# Nanobody side chains against a phage envelope protein

This site on a phage envelope protein posed a problem of mixed chemistry. Its helices, strands and loops placed aromatic and aliphatic groups beside charges, hydroxyls and exposed backbone, so a nanobody (VHH) had to cover nonpolar surface without stranding polar groups away from water.

Target sequence, possibly a single domain of the protein: MFTIEQIKAAHSKVKSGADFPAYIQDIKSLGVTFYKTYVTDGHTDYYGPNDYKKSSISSHEAILINDQCETEQFKAALKAHQNGQSDYSTFITMSAKLGIEKWTVCMDKMTCTYFDKKGKAILVEEIPH

Starting nanobody: QVQLQESGGGLVQAGGSLRLSCTTSGFTSPFYILSWFRQAPGEEREFVGAIVYGSGSTDYADSVKGRFTISRDNAKNTFYLQMNSLKTEDTAVYYCARESYKYFAFVIDVWGQGTQVTVSS

Computed backbone of the complex, before any changes:
């Protein structure tokens, strides 16, 4: 079963966003089936078969997630971030203000799904490969 | 522009201690993780440990846990890797790196140039 150390080793090969598809394949080969990143504190839960789970440490102090989800504003903030127009702290802070609780990356579907606090899928994106 | 510079590497006998430094510049966000990696000749880069900038929470690879300690001095913009009870297997180039979230996941977006640690028997 995979460890956080193995995931970190795979992650160390990523030098830019262009390397992300290769990273996804690497952790899939370690047994990761999906992972969830939480906006409130930036930690990621990595899941494998049979309810196997390993968690990263948090990347920041907790921030409040707004109860109201602003779907169109979030889509705009996400596009801006993906185009390099905002850094992580800006993107994660805006995601919280716009009501996004987490996103899930699924290895089998090669998708990223963004959720509000009620568990509603707000947006599904395909991961380039 | 974010920059990282390691220092403090050198030659040390097994059982000895060494302290590495990672000086940071251009860090404007409290939302990052500082990580240490090492790479021995012919091997892939290996995770050593990490510290969350804001909270100071740490995490370590099993192979170094109890022997290595990461700390910070925010006034000097410097992070430290204290390495105790060194073994010949700890011989490697040690890198500090910044992790931040980009594009669905953590990405290491800045690497230092590395500092050589050599543990002799």

Residues are numbered sequentially along each chain, without an antibody numbering scheme. Every structure and every gain, loss or tie described here was estimated by computation, not measured.

## CDR3 and CDR2 against the target's loops and helices

Trial 1, Phe106Glu in CDR3, was predicted to bind worse than the starting design, which served as the current lead. The phenylalanine had rested against target Ser59 while its backbone hydrogen-bonded to target His11. The mutant gave no reliable model of the complex, so the cost of partly burying a charge was only a plausible explanation.

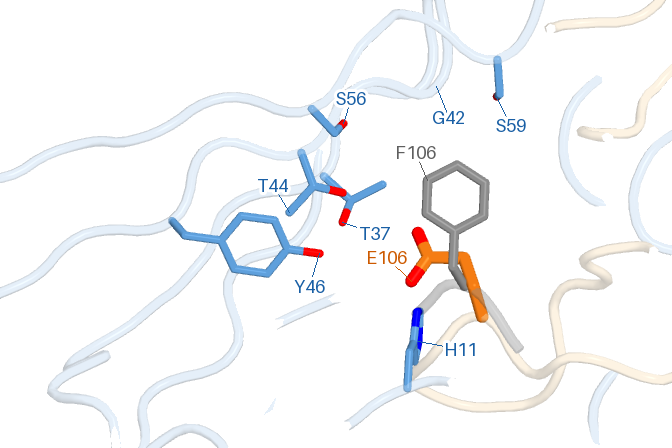
Phe106Glu near target His11, Thr37 and Ser59, with the old side chain in gray, the new one in orange and target residues in blue. Only one of the repeated predictions is pictured each time, with dashes for its possible hydrogen bonds; the discussion ignores those that don't recur across predictions.

In trial 2, Asp59Ser in CDR2 was disfavored by the calculation. The binder's aspartate had lain against target Ile57, in a loop. A shorter serine may have fallen out of reach, although the variant could not be placed with enough certainty to tell.

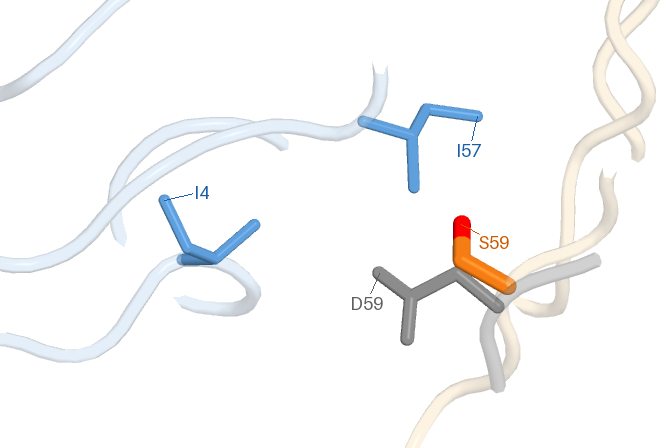
Asp59Ser beside target Ile4 and Ile57.

Tyr101Lys, the CDR3 mutation of trial 3, was expected to reduce affinity. The tyrosine had packed against Tyr88 on a target helix. A flexible, charged lysine was probably a poor substitute in this aromatic pairing, but its own contacts remained undetermined.

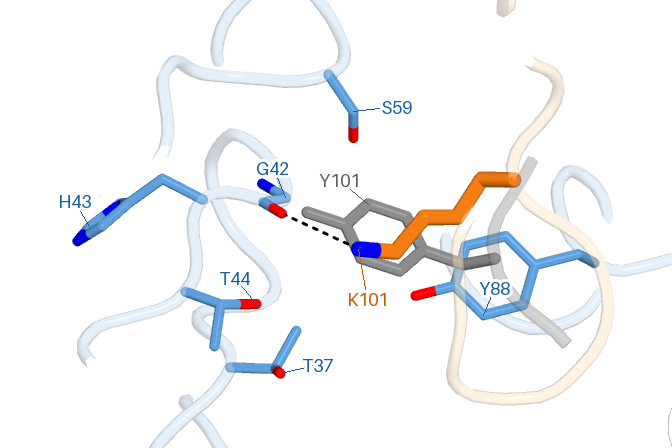
Tyr101Lys with target Thr37, Ser59 and Tyr88.

Trial 4 introduced Val107Asn in CDR3 and was predicted to diminish binding. Valine had touched target Val14 and made a backbone hydrogen bond to target His11. No dependable pose emerged, though a polar amide would presumably gain little from a hydrocarbon neighbor in return for shedding water.

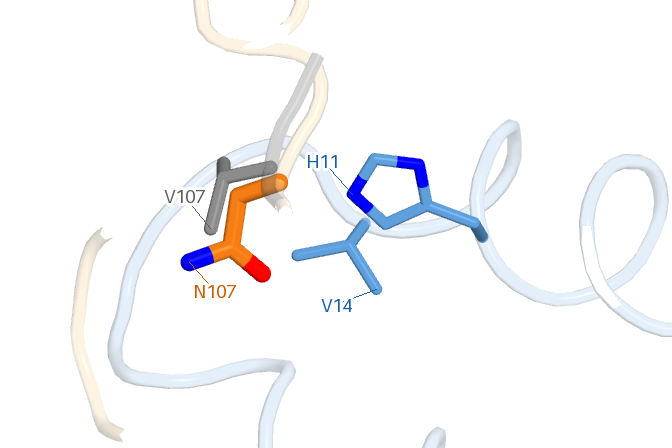
Val107Asn next to target His11 and Val14.

The calculation disfavored Asp59Trp in trial 5. Tryptophan offered more nonpolar surface than the aspartate that had met target Ile57, yet the binding mode became uncertain. Both a smaller and a larger residue had now fared worse here, which that contact alone did not explain.

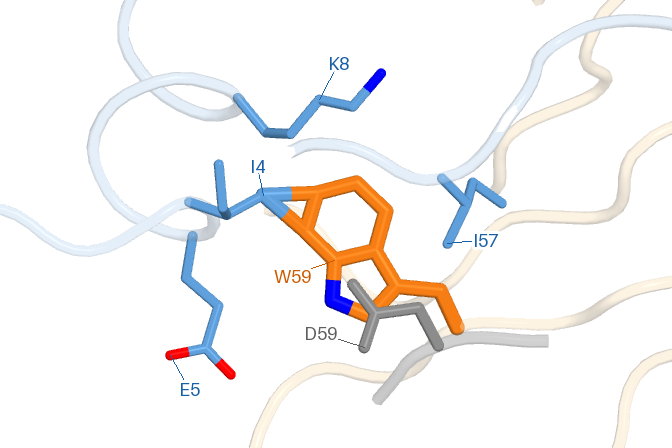
Asp59Trp among target Ile4, Glu5, Lys8 and Ile57.

In trial 6, Val52Tyr in CDR2 was predicted to bind worse. Valine had sat against Ile57 and Ser59 of the target loop. The much larger ring may have crowded that loop, an inference made without a trustworthy mutant structure.

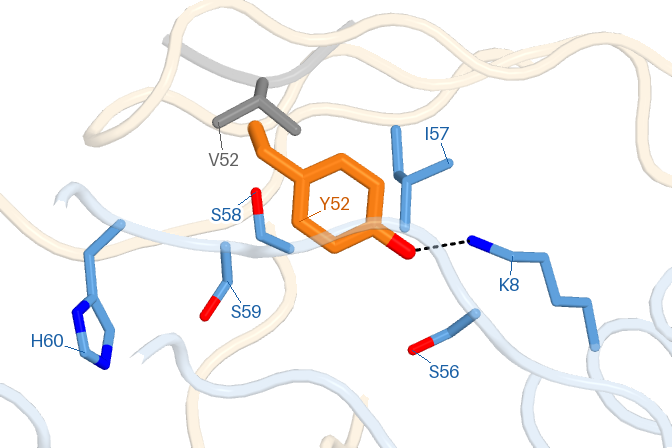
Val52Tyr alongside target Ile57, Ser58 and Ser59.

Val52Leu, in trial 7, was also expected to reduce affinity. Leucine preserved the hydrophobic character that valine had presented to target Ile57 and Ser59, but added length. Its placement was unresolved, though the two results together suggested limited room.

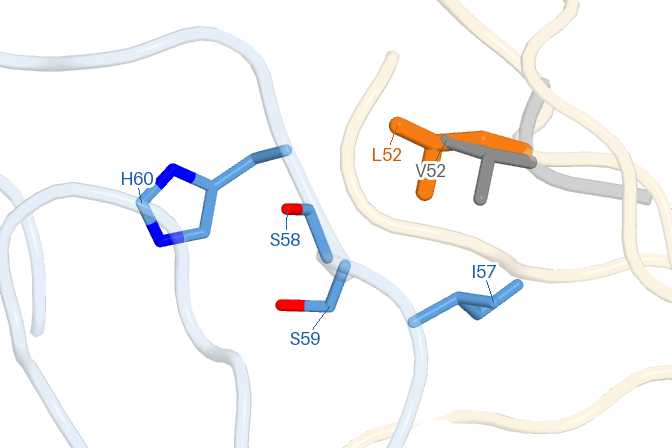
Val52Leu by the target loop from Ile57 to His60.

Trial 8, Ser55Phe in CDR2, was disfavored by the calculation. Serine had only grazed target Glu61, and the phenylalanine variant had no well-defined pose. A bulky nonpolar ring may have been ill suited to this polar spot.

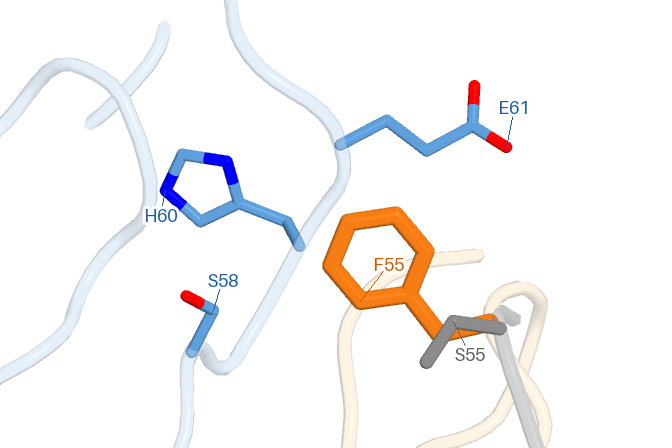
Ser55Phe near target Ser58, His60 and Glu61.

In trial 9, Phe106Leu was predicted to diminish binding, leaving the starting design as the current lead. The mutation replaced the ring against target Ser59 with a smaller aliphatic group. Without a credible model, it was unclear what became of that packing or of the backbone bond to target His11.

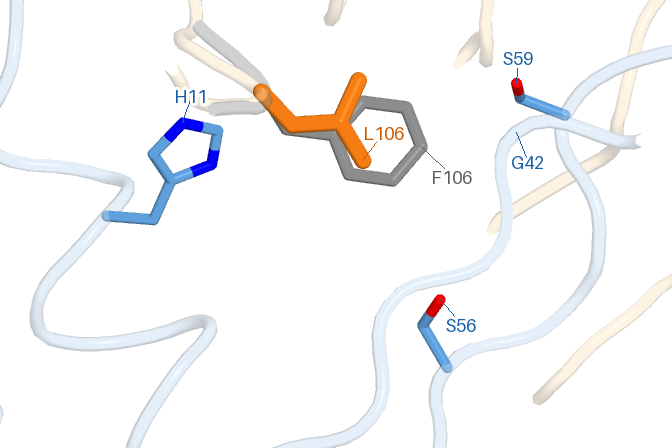
Phe106Leu with target His11, Gly42, Ser56 and Ser59.

## CDR3 between the target's strands and the His11 helix

Trial 10, Phe104Tyr, was predicted to bind far better and became the current lead. The ring kept its packing against target Phe20, Cys112 and Ile127, and the backbone kept its hydrogen bond to target Tyr35. Where phenylalanine had simply abutted target Glu125, on a strand, tyrosine formed a hydrogen bond with it. Giving that carboxylate a polar partner may have contributed to the gain, which came despite the loss of the backbone bond from binder Val107 to target His11.

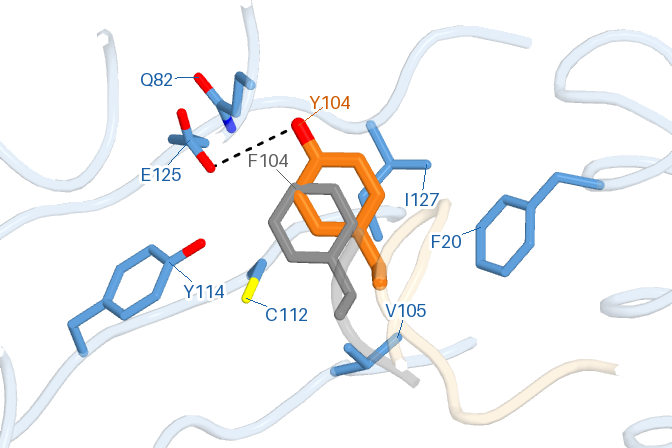
Phe104Tyr among target Phe20, Cys112, Glu125 and Ile127.

Made with Tyr104 in place, Phe106Gln was disfavored by the calculation in trial 11. Glutamine retained the backbone bond to target His11 but gave up the contacts that phenylalanine made in this lead with target Gly42, Ser59 and Tyr88. That packing may have mattered in this background, and Phe106 stayed.

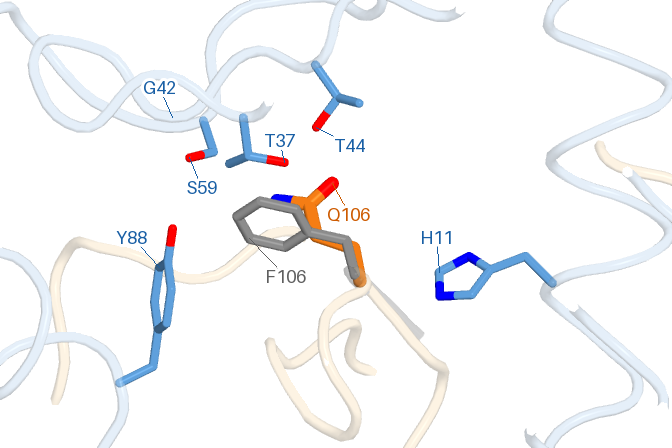
Phe106Gln near target His11, Gly42, Ser59 and Tyr88.

In trial 12, Ile108Pro in CDR3 was expected to enhance affinity and was carried forward with Tyr104. Isoleucine had only brushed target His11, Ser12 and Val14, whereas proline settled against the helical His11 and Ser12. Binder Ala105 and Val107 also gained packing against target His11, and Tyr104 reached target Val105, although binder Ile33 lost touch with target Ser59. Because proline restricts the backbone, it may have held CDR3 in a shape that fitted the helix.

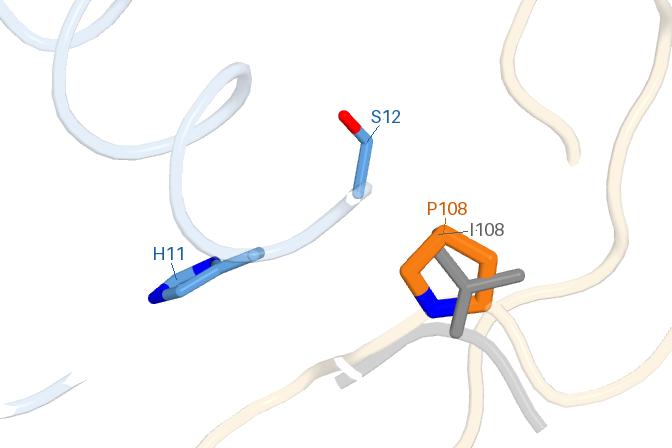
Ile108Pro beside target His11 and Ser12.

## CDR1 near target Ser89 and CDR2 along the Ser59 loop

Ser29Asp, in CDR1, left predicted binding about the same in trial 13 and was not kept. Serine had made slight contact with target Ser89. Aspartate packed against target Asp87 and Ser89 and hydrogen-bonded to the Ser89 side chain and the backbone of Tyr88 and Ser89, while binder Pro30, Ile33 and Glu99 added packing elsewhere. Repulsion from target Asp87 and the cost of desolvating a carboxylate may have cancelled these gains.

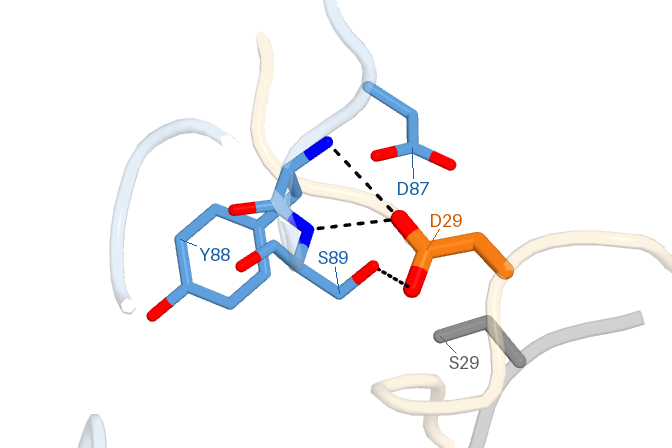
Ser29Asp with target Asp87, Tyr88 and Ser89.

Trial 14, Val52Gly, was predicted to boost binding greatly, and Gly52 joined Tyr104 and Pro108 in the current lead. Glycine merely skimmed target Ile57, Ser58 and Ser59, but its neighbors engaged: binder Gly54 formed a backbone-to-backbone hydrogen bond with target Ser59, and binder Ile33 took up valine's former partners, Ile57 and Ser59. Packing was lost between binder Asp59 and target Ile57, and between binder Pro108 and target His11. Removing the side chain probably let the two backbones approach, a reading consistent with the poorer results for leucine and tyrosine.

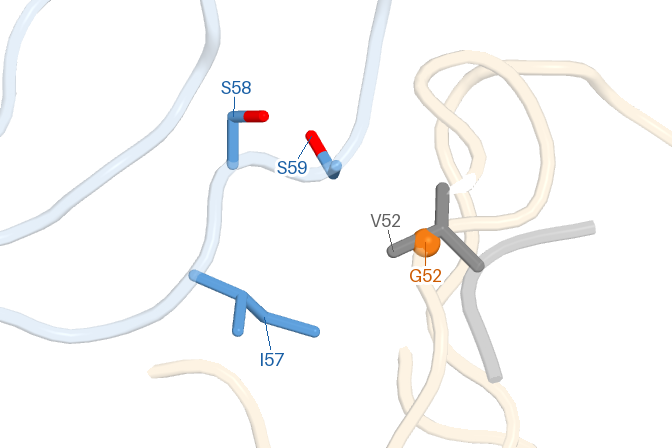
Val52Gly alongside target Ile57, Ser58 and Ser59.

## The aromatic positions of CDR3

Repeated on this lead in trial 15, Phe106Leu was neutral in the calculation and was not adopted. Leucine kept the backbone bond to target His11 and leaned on target Tyr88 instead of Ser59. Binder Tyr32 and Ser100 also met target Tyr88, and Phe31 reached target Ile63, while Tyr104 and Ala105 lost their respective contacts with target Val105 and His11. The contrast with trial 9 suggested that the need for a ring depended on the rest of the binder.

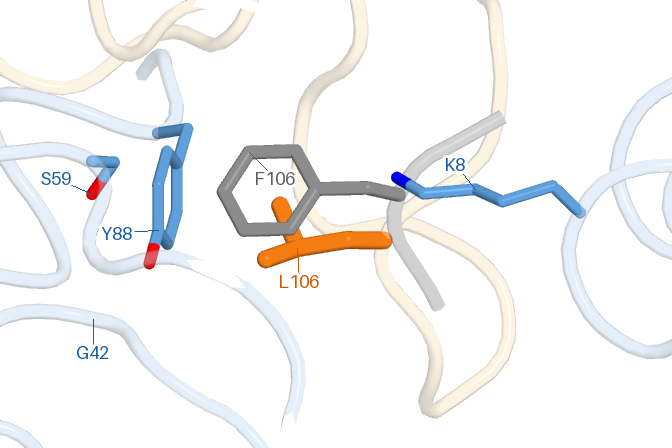
Phe106Leu near target Lys8, Gly42, Ser59 and Tyr88.

In trial 16, Phe106Thr was expected to leave affinity essentially unchanged, so the current lead stood. Threonine held the backbone bond to target His11 without packing against target Ser59. Binder Phe31 and Pro108 gained contacts, while Tyr101 and Tyr103 lost hydrogen bonds to target Thr37 and Gly17, respectively, and Tyr104 parted from target Val105. In this background the Phe106 ring appeared dispensable.

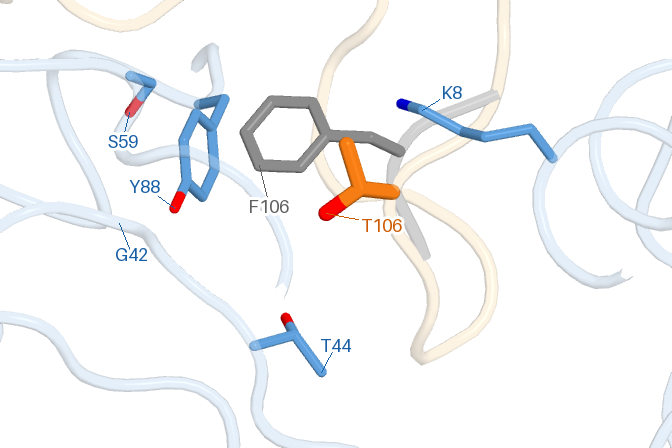
Phe106Thr with target Gly42, Thr44, Ser59 and Tyr88.

Trial 17, the reversion Tyr104Phe, was predicted to bind about as well as the current lead, which kept its tyrosine. Phenylalanine preserved the packing against target Phe20, Val105, Cys112 and Ile127 and the backbone bond to target Tyr35, losing only the hydrogen bond to target Glu125. The contacts did not explain why the hydroxyl counted so heavily in trial 10 and so little here. Possibly the intervening mutations had steadied the pose enough to make it redundant.

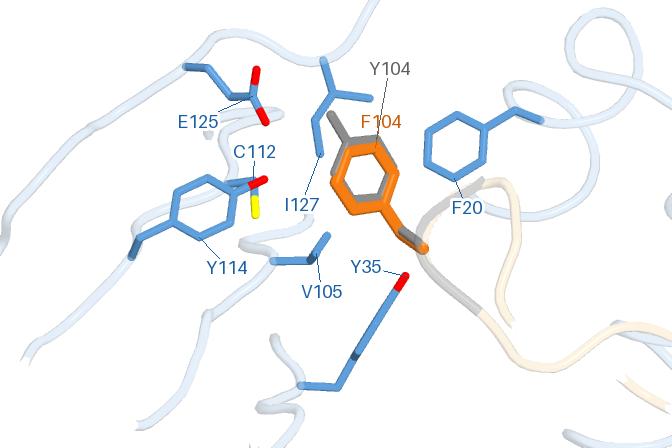
Tyr104Phe among target Phe20, Tyr35, Cys112, Glu125 and Ile127.

## The interface as a whole

The best design overall was Val52Gly/Phe104Tyr/Ile108Pro, which was predicted to bind far better than the start and had a confidently modelled interface.

Final sequence: QVQLQESGGGLVQAGGSLRLSCTTSGFTSPFYILSWFRQAPGEEREFVGAIGYGSGSTDYADSVKGRFTISRDNAKNTFYLQMNSLKTEDTAVYYCARESYKYYAFVPDVWGQGTQVTVSS

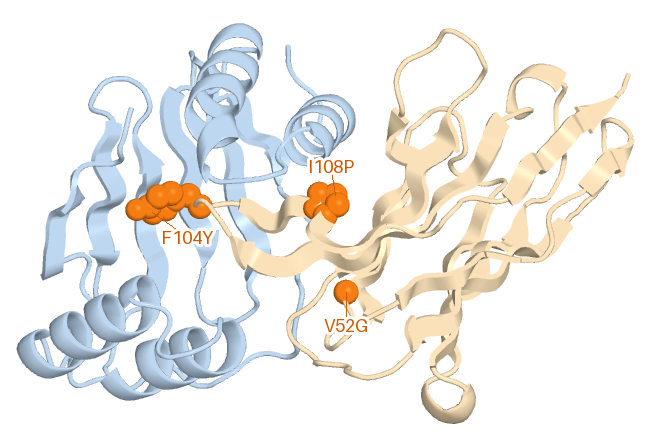
The whole final complex, with the target in pale blue, the binder in pale orange and the Val52Gly/Phe104Tyr/Ile108Pro changes as orange spheres.

The predictions favored a CDR3 with an aromatic ring at position 104 against target Phe20, Cys112 and Ile127, where tyrosine's hydroxyl helped greatly in one background and was optional in another. They also favored tyrosine at 101 beside target Tyr88, nonpolar valine at 107 against target Val14, and proline at 108 on the Ser12 helix. In CDR2 they preferred glycine at 52, with binder Gly54, Ser55 and Ser57 hydrogen-bonding along target Ser58 and Ser59. Binder Phe31, the framework aromatics Phe37, Phe47 and Trp111, and salt bridges from Glu44 and Glu99 to target Lys13 and Lys8 supported the modelled interface but were never varied.

The calculation disfavored added bulk at binder positions 52 and 55, serine or tryptophan at 59, lysine at 101 and asparagine at 107. At 106, phenylalanine remained the safest predicted choice: glutamate, glutamine and leucine fared worse in earlier leads, and leucine and threonine only matched it once all three retained mutations were present.